Researcher: The target is the bacterial 3-phenylpropionate/trans-cinnamate dioxygenase ferredoxin subunit: MNMLQWHQVCACDDVDEEDVVEFEHGGKLYAIYHTPSGFYASAGLCTHETARLTEGLVFGEVIECPMHMGRFHIPTGAAKGAPVCVNLVTHPVRIEDGKVFIGLADD

The starting nanobody is: EVQLVESGGGLVQPGRSLTLSCAASGFTFSNVAMGWYRQAPGKQRELVAAIYNDAFEYADSVKGRFTISRDNAKNSIYLQMNSLRPEDTALYYCAIPKRPGIWFTRTDDNVYWGQGTQVTVSS

Co-folded model of the target and the binder:
């Protein structure tokens, strides 16, 4: 059964607009973004070369991977063209009491 | 334009079952949550069940009795409601967040809603 479990990542104020933080859970990395439209979460590694997305650049609703400048649309995870062609896995986020939570289907 | 069409509501006796359906059209988002809310007369609308990809969440009051499922080919979700109780009486709404990647919040202004389908559980 794939029941969502909610994990606290940080306070909303810990992530400035157009910035990203890393969250480690269960041996996996996740990226949590603060864009002009809100907070979002994805897998923490770029799909092209496994670079850490938290070392990349957030601008608007886009994350640019630090290696080879692959770009993804943050809200949907959509790859925005070469060199990346595989979308990021996205995870739902929830804001509660000024804190950011990521929803993961543990196990 | 996004459209959500709920069906399957009705009048049933306590302990019986119903299956609600929601057909969605007109949206282009991938990786979006879909869910069921309900609103009883004089009460606030509450999340009943939601699904995101292969993961789900239920309100405590319906766990073990209700099951959400999704058919991506038909762009539809379903709510199997077993062991219905009078307190399940409500107008049931299908809902989709207006943006991908966000979960359902306390406010209603970031979701698309259907017209709702009435479920009445009474002797």

Modeller: However plausible, the structures and binding effects here are all predictions, not measurements.

Researcher: Numbering sequentially along each chain, the first step changes binder tyrosine 52 to alanine and aspartate 54 to leucine, both in CDR2. Are these gain-of-affinity mutations?

Modeller: No, they reduce predicted affinity. Tyr52 hydrogen-bonds to target Thr90 and lies against Thr90, His91 and Pro92, while the backbone of binder Asp54 bonds to target Asn2. The variant cannot be placed reliably. Losing the ring may be responsible, but the two mutations are not separated.

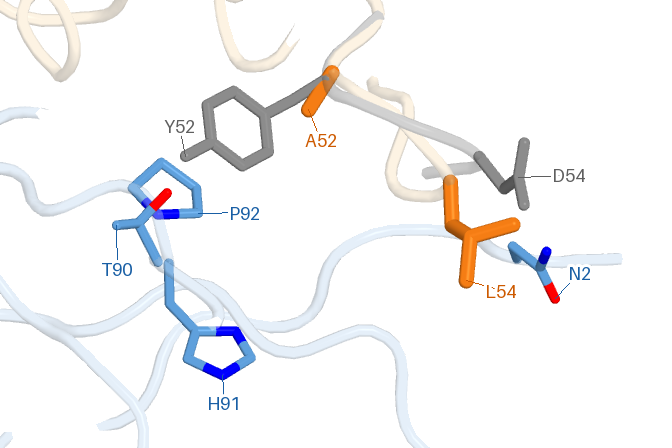
Tyrosine 52 to alanine and aspartate 54 to leucine, overlaid on the earlier pose, with old side chains gray, new ones orange, and target Asn2, Thr90, His91 and Pro92 blue. Throughout, dashed lines are the polar contacts of just the one model drawn; the text goes by what most predictions agree on, which may be fewer bonds.

Researcher: Is binding preserved, improved, or reduced following arginine 99 to tryptophan, in CDR3?

Modeller: Reduced, in the prediction. Arg99 touches and hydrogen-bonds to Ser37, in a target loop. Tryptophan leaves the binding geometry uncertain; perhaps a rigid, bulky ring suits this polar spot poorly.

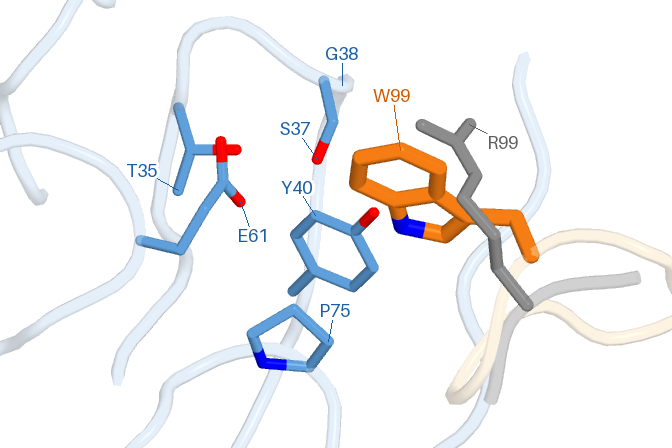
Arginine 99 to tryptophan, overlaid on the earlier pose, near target Ser37, Gly38 and Tyr40.

Researcher: How would you characterise the impact of isoleucine 102 to tyrosine, in CDR3, on the bound state?

Modeller: The modelled bound state is stabilised, and this becomes the current lead. Ile102 only grazes the target strand residues Phe39, Tyr40 and Val93. Tyrosine rests against them and hydrogen-bonds to the Phe39 backbone, so its longer reach and polar tip seem to fit. Binder Asn31 and Asn53 also gain hydrogen bonds to target Thr90.

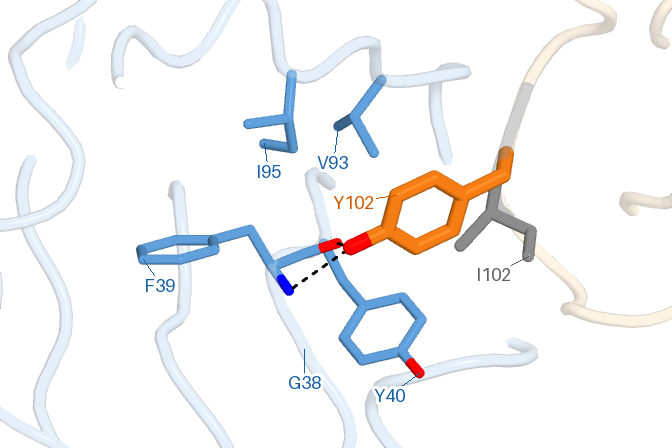
Isoleucine 102 to tyrosine, with target Phe39, Tyr40 and Val93.

Researcher: Is binding better after tyrosine 52 to phenylalanine and alanine 55 to glycine, in CDR2, or not?

Modeller: Predicted to be better, yes, and both carry forward. Phe52 gives up the hydrogen bond to target Thr90 but still covers Thr90, His91 and Pro92. Gly55 only brushes target Leu4, where alanine makes firmer contact, and binder Asp54 now bonds to target Asn2 backbone to backbone. Glycine may let the loop settle, though either mutation could supply the gain.

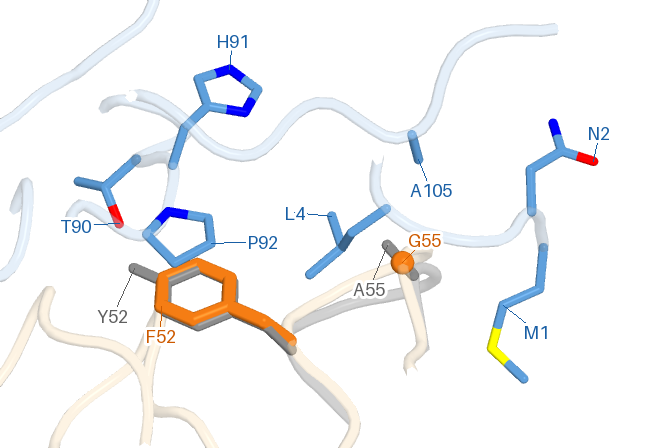
Tyrosine 52 to phenylalanine and alanine 55 to glycine, with target Asn2, Leu4, Thr90, His91 and Pro92.

Researcher: Is asparagine 53 to isoleucine, in CDR2, a gain-of-affinity mutation?

Modeller: No, it greatly reduces predicted affinity. Asn53 hydrogen-bonds to the backbone of target Thr90, which an isoleucine side chain cannot do. That is a likely cause, although the variant gives no dependable structure to inspect.

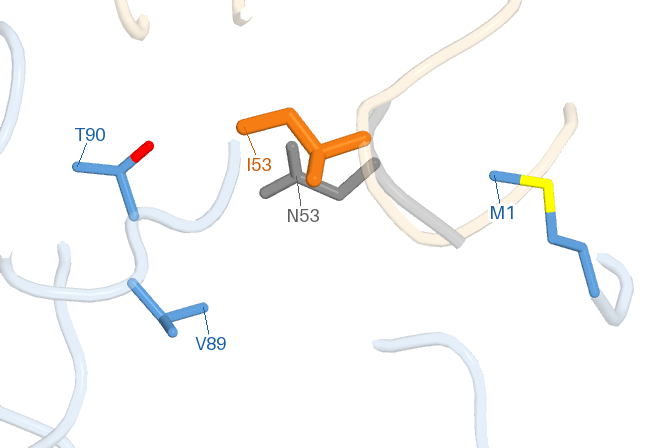
Asparagine 53 to isoleucine, with target Met1, Val89 and Thr90.

Researcher: Is binding preserved, improved, or reduced following isoleucine 51 to leucine, in CDR2?

Modeller: Sharply reduced, as computed. Either residue touches target Met1, so the local contacts do not explain it. Elsewhere, binder Glu57 gains a salt bridge to target Arg94, while binder Asn31 loses its bonds to the backbone of target Leu88 and Thr90. The altered branching may shift how the loops sit.

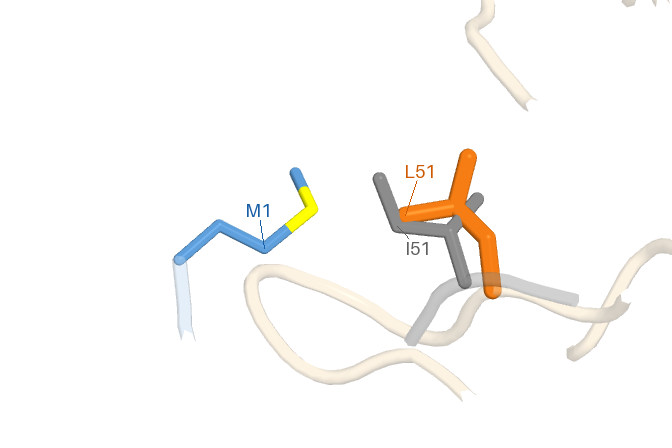
Isoleucine 51 to leucine, with target Met1.

Researcher: How does glycine 101 to phenylalanine, in CDR3, affect the bound state?

Modeller: It is predicted to be strongly destabilised. Gly101 pairs backbone to backbone with Val93, in a target strand, and with phenylalanine no trustworthy arrangement emerges. Such a close approach probably leaves little room for a side chain.

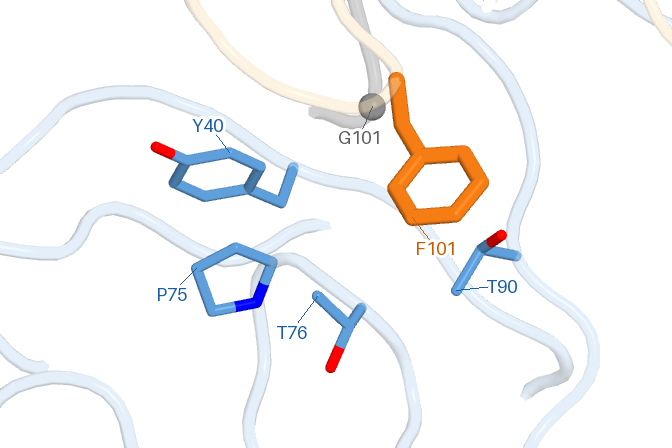
Glycine 101 to phenylalanine, with target Tyr40, Pro75, Thr76 and Thr90.

Researcher: Is binding better after phenylalanine 52 to tyrosine in CDR2 and tyrosine 102 to glutamine in CDR3, or not?

Modeller: No, it's expected to be worse. Tyr52 keeps the ring contacts and regains a hydrogen bond to target Thr90. Gln102 still bonds to the backbone of target Phe39, but loses the packing against Phe39, Tyr40 and Val93. That loss is a plausible cause, though it is not isolated.

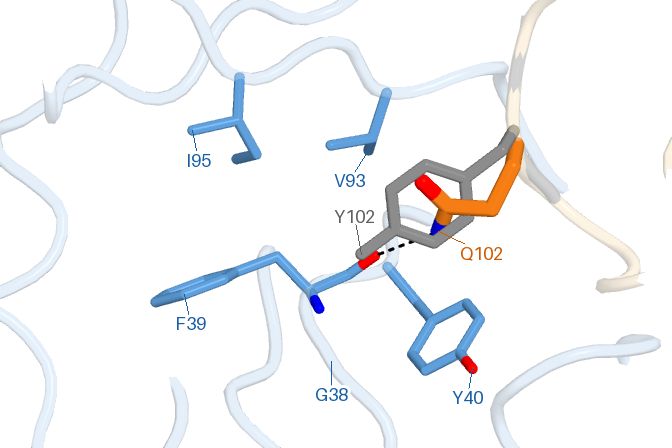
Tyrosine 102 to glutamine, with target Phe39, Tyr40 and Val93.

Researcher: Is arginine 99 to glutamine, in CDR3, a gain-of-affinity mutation?

Modeller: Yes, predicted affinity improves, and Gln99 joins the current lead. Like arginine, it hydrogen-bonds to the backbone of target Ser37, and it adds both a hydrogen bond and close contact with target Tyr40. A shorter, neutral amide apparently fits here better than either arginine or tryptophan.

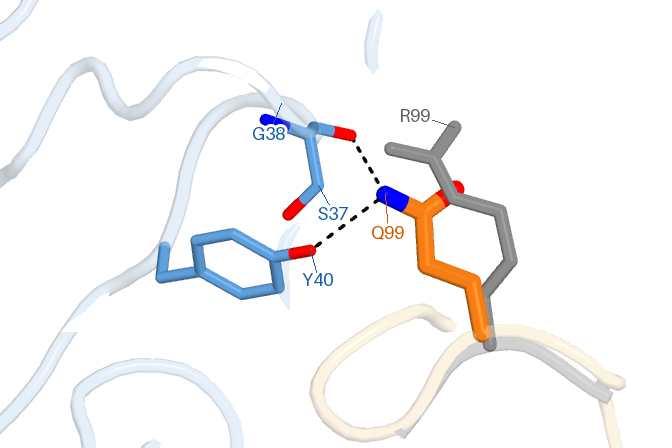
Arginine 99 to glutamine, with target Ser37, Gly38 and Tyr40.

Researcher: Is binding preserved, improved, or reduced following asparagine 53 to proline in CDR2 and glycine 101 to leucine in CDR3?

Modeller: Greatly reduced, by prediction. In the current lead, Asn53 and Gly101 bond to the target backbone at Thr90 and Val93 respectively; the variant's placement is too uncertain to read contacts from. Proline removes the amide and constrains its loop, while leucine adds bulk beside the target strand. Either could do the damage.

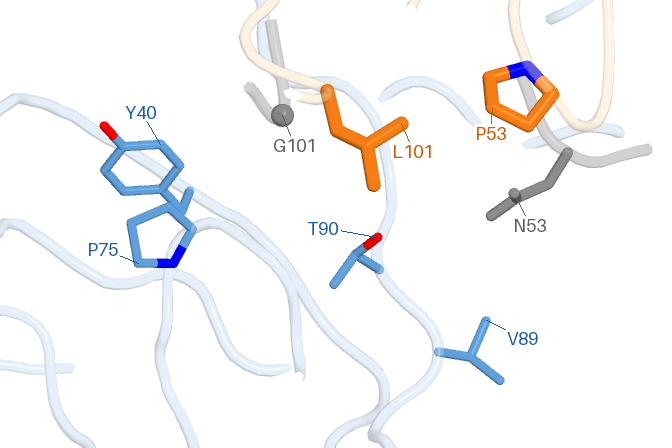
Asparagine 53 to proline and glycine 101 to leucine, with target Tyr40, Pro75, Val89 and Thr90.

Researcher: With Gln99 now in the binder, what do phenylalanine 52 to tyrosine and tyrosine 102 to glutamine do to the bound state?

Modeller: They destabilise the modelled complex. Tyr52 again adds a bond to target Thr90. This time Gln102 retains contact with target Tyr40 as well as the Phe39 backbone bond, but packing against Phe39 and Val93 is still lost. Binder Gln99 also loses its bond to target Ser37.

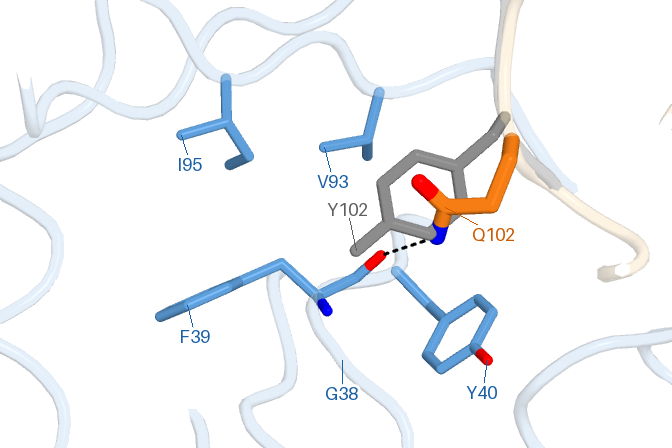
Tyrosine 102 to glutamine, beside target Phe39, Tyr40 and Val93.

Researcher: Is binding better after phenylalanine 56 to arginine, in CDR2, or not?

Modeller: Not better; predicted binding is about unchanged, so the current lead keeps Phe56. Arginine loses the ring's contacts with target Met1, Asn2 and Met3, but preserves backbone pairing with Asn2 and Leu4. Binder Ile51 and Asp54 lose their holds on that segment, while binder Tyr58 picks up target Met3. The backbone pairing may matter more here than the side chain.

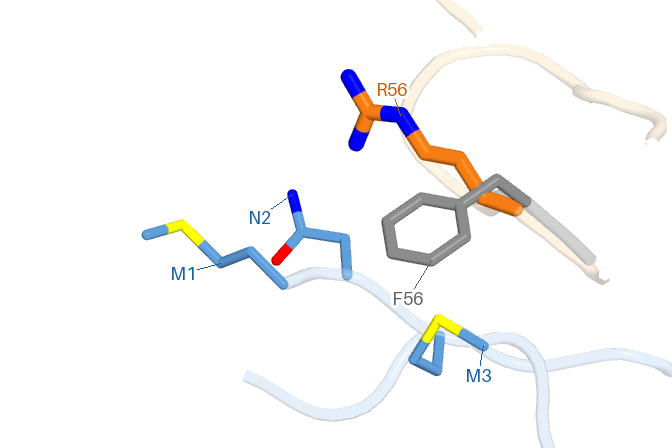
Phenylalanine 56 to arginine, with target Met1, Asn2 and Met3.

Researcher: Is glycine 101 to valine, in CDR3, a gain-of-affinity mutation?

Modeller: No, computed affinity falls steeply. Valine keeps the backbone bond to target Val93 and touches target Tyr40, and binder Glu57 gains a salt bridge to target Arg94. However, binder Tyr102 loses its contact with Tyr40, and binder Asn31 loses packing and a hydrogen bond at target Thr90. Even this modest side chain seems to displace more useful contacts.

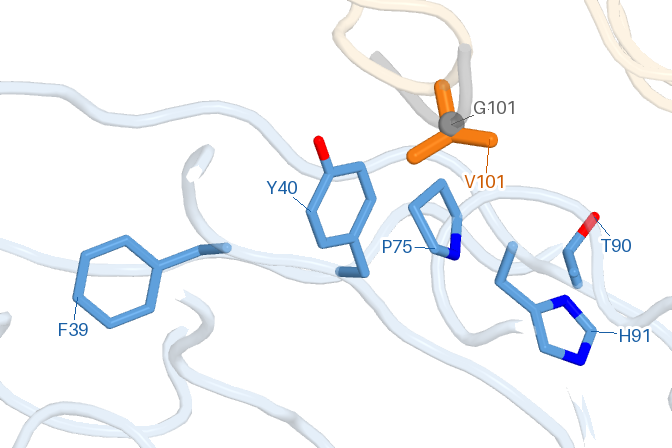
Glycine 101 to valine, with target Phe39, Tyr40, Pro75 and Thr90.

Researcher: Is binding preserved, improved, or reduced following tyrosine 102 to phenylalanine, in CDR3?

Modeller: Much reduced, in the model. The ring still meets target Tyr40 and Val93, but both the hydrogen bond and the packing at Phe39 disappear. Binder Asn31 also loses its bond to target Leu88. Since only a hydroxyl is removed, that group probably anchors the ring to the target backbone.

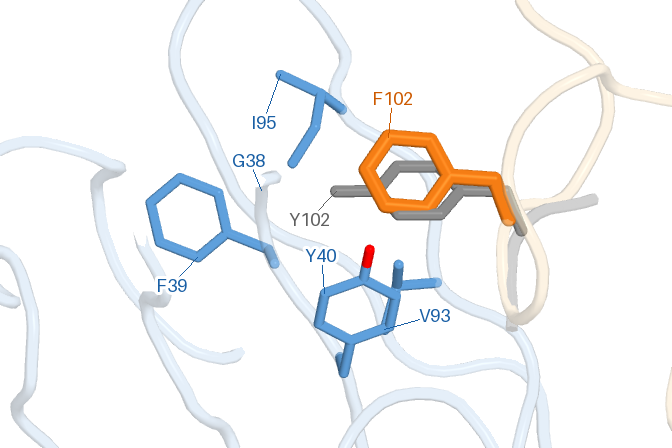
Tyrosine 102 to phenylalanine, with target Phe39, Tyr40 and Val93.

Researcher: How would you characterise the impact of aspartate 54 to asparagine and glycine 55 to serine, in CDR2, on the bound state?

Modeller: The predicted bound state is destabilised. Ser55 contacts target Leu4 more firmly than glycine does, but Asn54 loses the backbone pairing with target Asn2. Binder Lys63 reaches target Met3, while binder Asn31, Ile51 and Pro100 lose contacts with target Leu88, Met1 and Thr76 respectively. The turn may change shape, through either mutation.

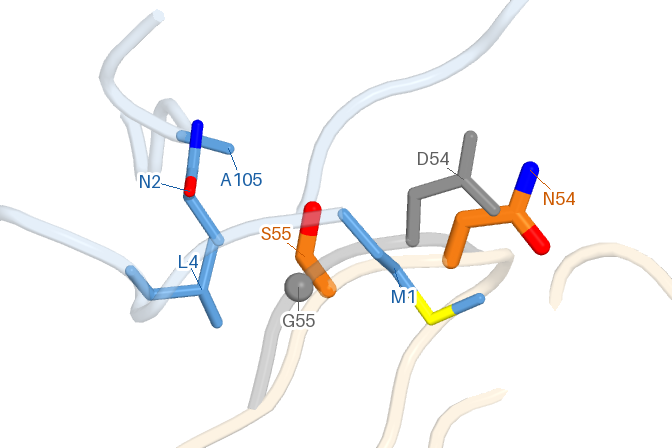
Aspartate 54 to asparagine and glycine 55 to serine, with target Met1, Asn2, Leu4 and Ala105.

Researcher: Is binding better after phenylalanine 52 to methionine, in CDR2, or not?

Modeller: No, it's predicted to be worse. Both side chains lie against target Thr90, His91 and Pro92, so the contacts alone offer no explanation. A flat, rigid ring may cover that surface better than a flexible chain.

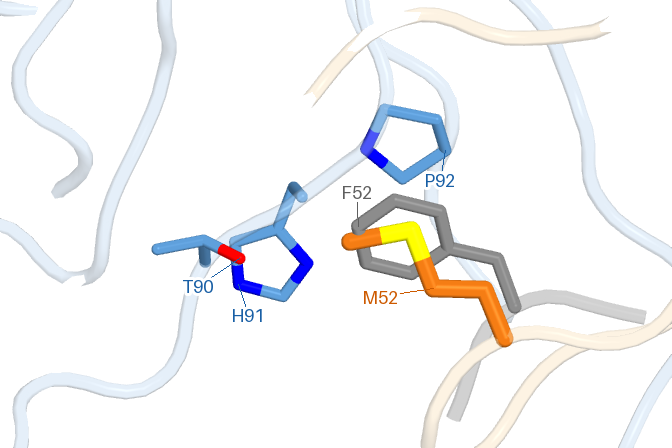
Phenylalanine 52 to methionine, with target Thr90, His91 and Pro92.

Researcher: Is tyrosine 102 to glycine, in CDR3, a gain-of-affinity mutation?

Modeller: No, it greatly reduces expected affinity. The bond to target Phe39 and the ring's packing vanish, leaving only a faint touch on target Val93. Binder Asn31 loses its bond to target Leu88 too. Glycine presumably leaves this patch uncovered and loosens the loop.

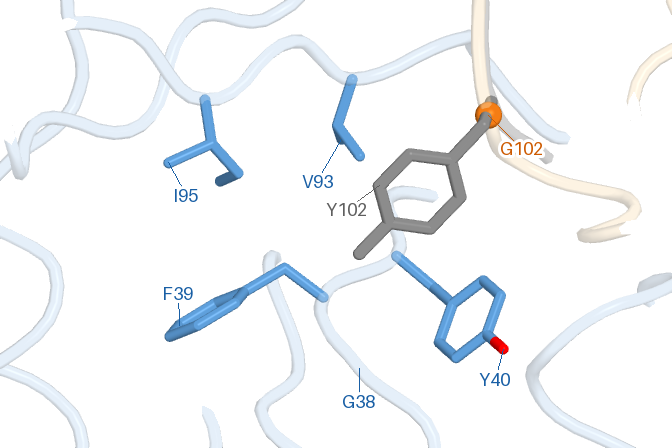
Tyrosine 102 to glycine, with target Phe39, Tyr40 and Val93.

Researcher: Is binding preserved, improved, or reduced following tyrosine 102 to isoleucine, the starting residue?

Modeller: Heavily reduced, as modelled. Isoleucine keeps contact with target Val93 but gives up Phe39 and Tyr40. Binder Asn31 and Phe52 also stop packing against target Thr90, and Asn31 loses its bond to target Leu88. Hydrophobic bulk alone appears insufficient here.

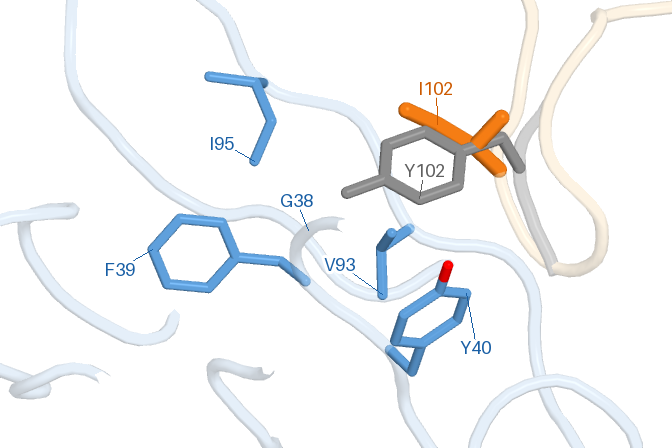
Tyrosine 102 to isoleucine, with target Phe39, Tyr40 and Val93.

Researcher: What is the impact of serine 30 to aspartate and asparagine 31 to glutamine, in CDR1, on the bound state?

Modeller: The computed bound state is stabilised, and both enter the current lead. Ser30 has no consistent target contact, and Asp30 only skims target Asn87. Gln31 keeps asparagine's bonds to the target backbone at Thr76, Leu88 and Thr90, along with its other Thr90 contacts, and adds packing against Val89. The extra length may help, though the credit cannot be divided between the mutations.

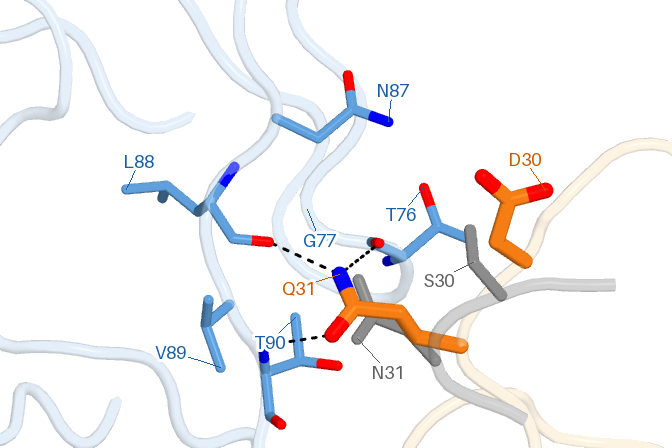
Serine 30 to aspartate and asparagine 31 to glutamine, with target Thr76, Asn87, Leu88, Val89 and Thr90.

Researcher: Which design is best overall?

Modeller: That one, predicted to be far better than the start, with a confidently modelled interface. It carries Asp30, Gln31, Phe52, Gly55, Gln99 and Tyr102: EVQLVESGGGLVQPGRSLTLSCAASGFTFDQVAMGWYRQAPGKQRELVAAIFNDGFEYADSVKGRFTISRDNAKNSIYLQMNSLRPEDTALYYCAIPKQPGYWFTRTDDNVYWGQGTQVTVSS

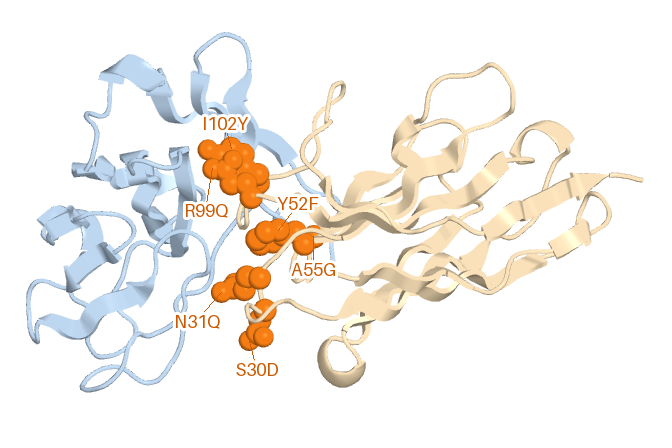
The whole final complex, with the target pale blue, the binder pale orange and side chains that differ from the start as orange spheres.

Researcher: What does this target want from a binder?

Modeller: The predictions favour hydrogen bonds to its backbone, supported by close packing. In CDR3, that means tyrosine at 102, offering both ring and hydroxyl to target Phe39, and glutamine at 99 for target Ser37 and Tyr40. Binder Gly101 and Trp103 pair with the backbone of target Val93, and the tryptophan, which no step varies, covers target Leu4, Trp6 and Pro92.

Around target Thr90, they favour amides at binder positions 31 and 53 and an aromatic ring at 52. Along the target's N-terminus, they favour isoleucine at 51, the Asp54 and Gly55 turn, and backbone pairing at 56, where arginine serves about as well as phenylalanine.

They argue against adding a side chain at 101, replacing tyrosine at 102, and using leucine at 51, methionine at 52, isoleucine at 53 or tryptophan at 99. A new contact, even a salt bridge, is no assurance of better predicted binding when existing ones are lost with it.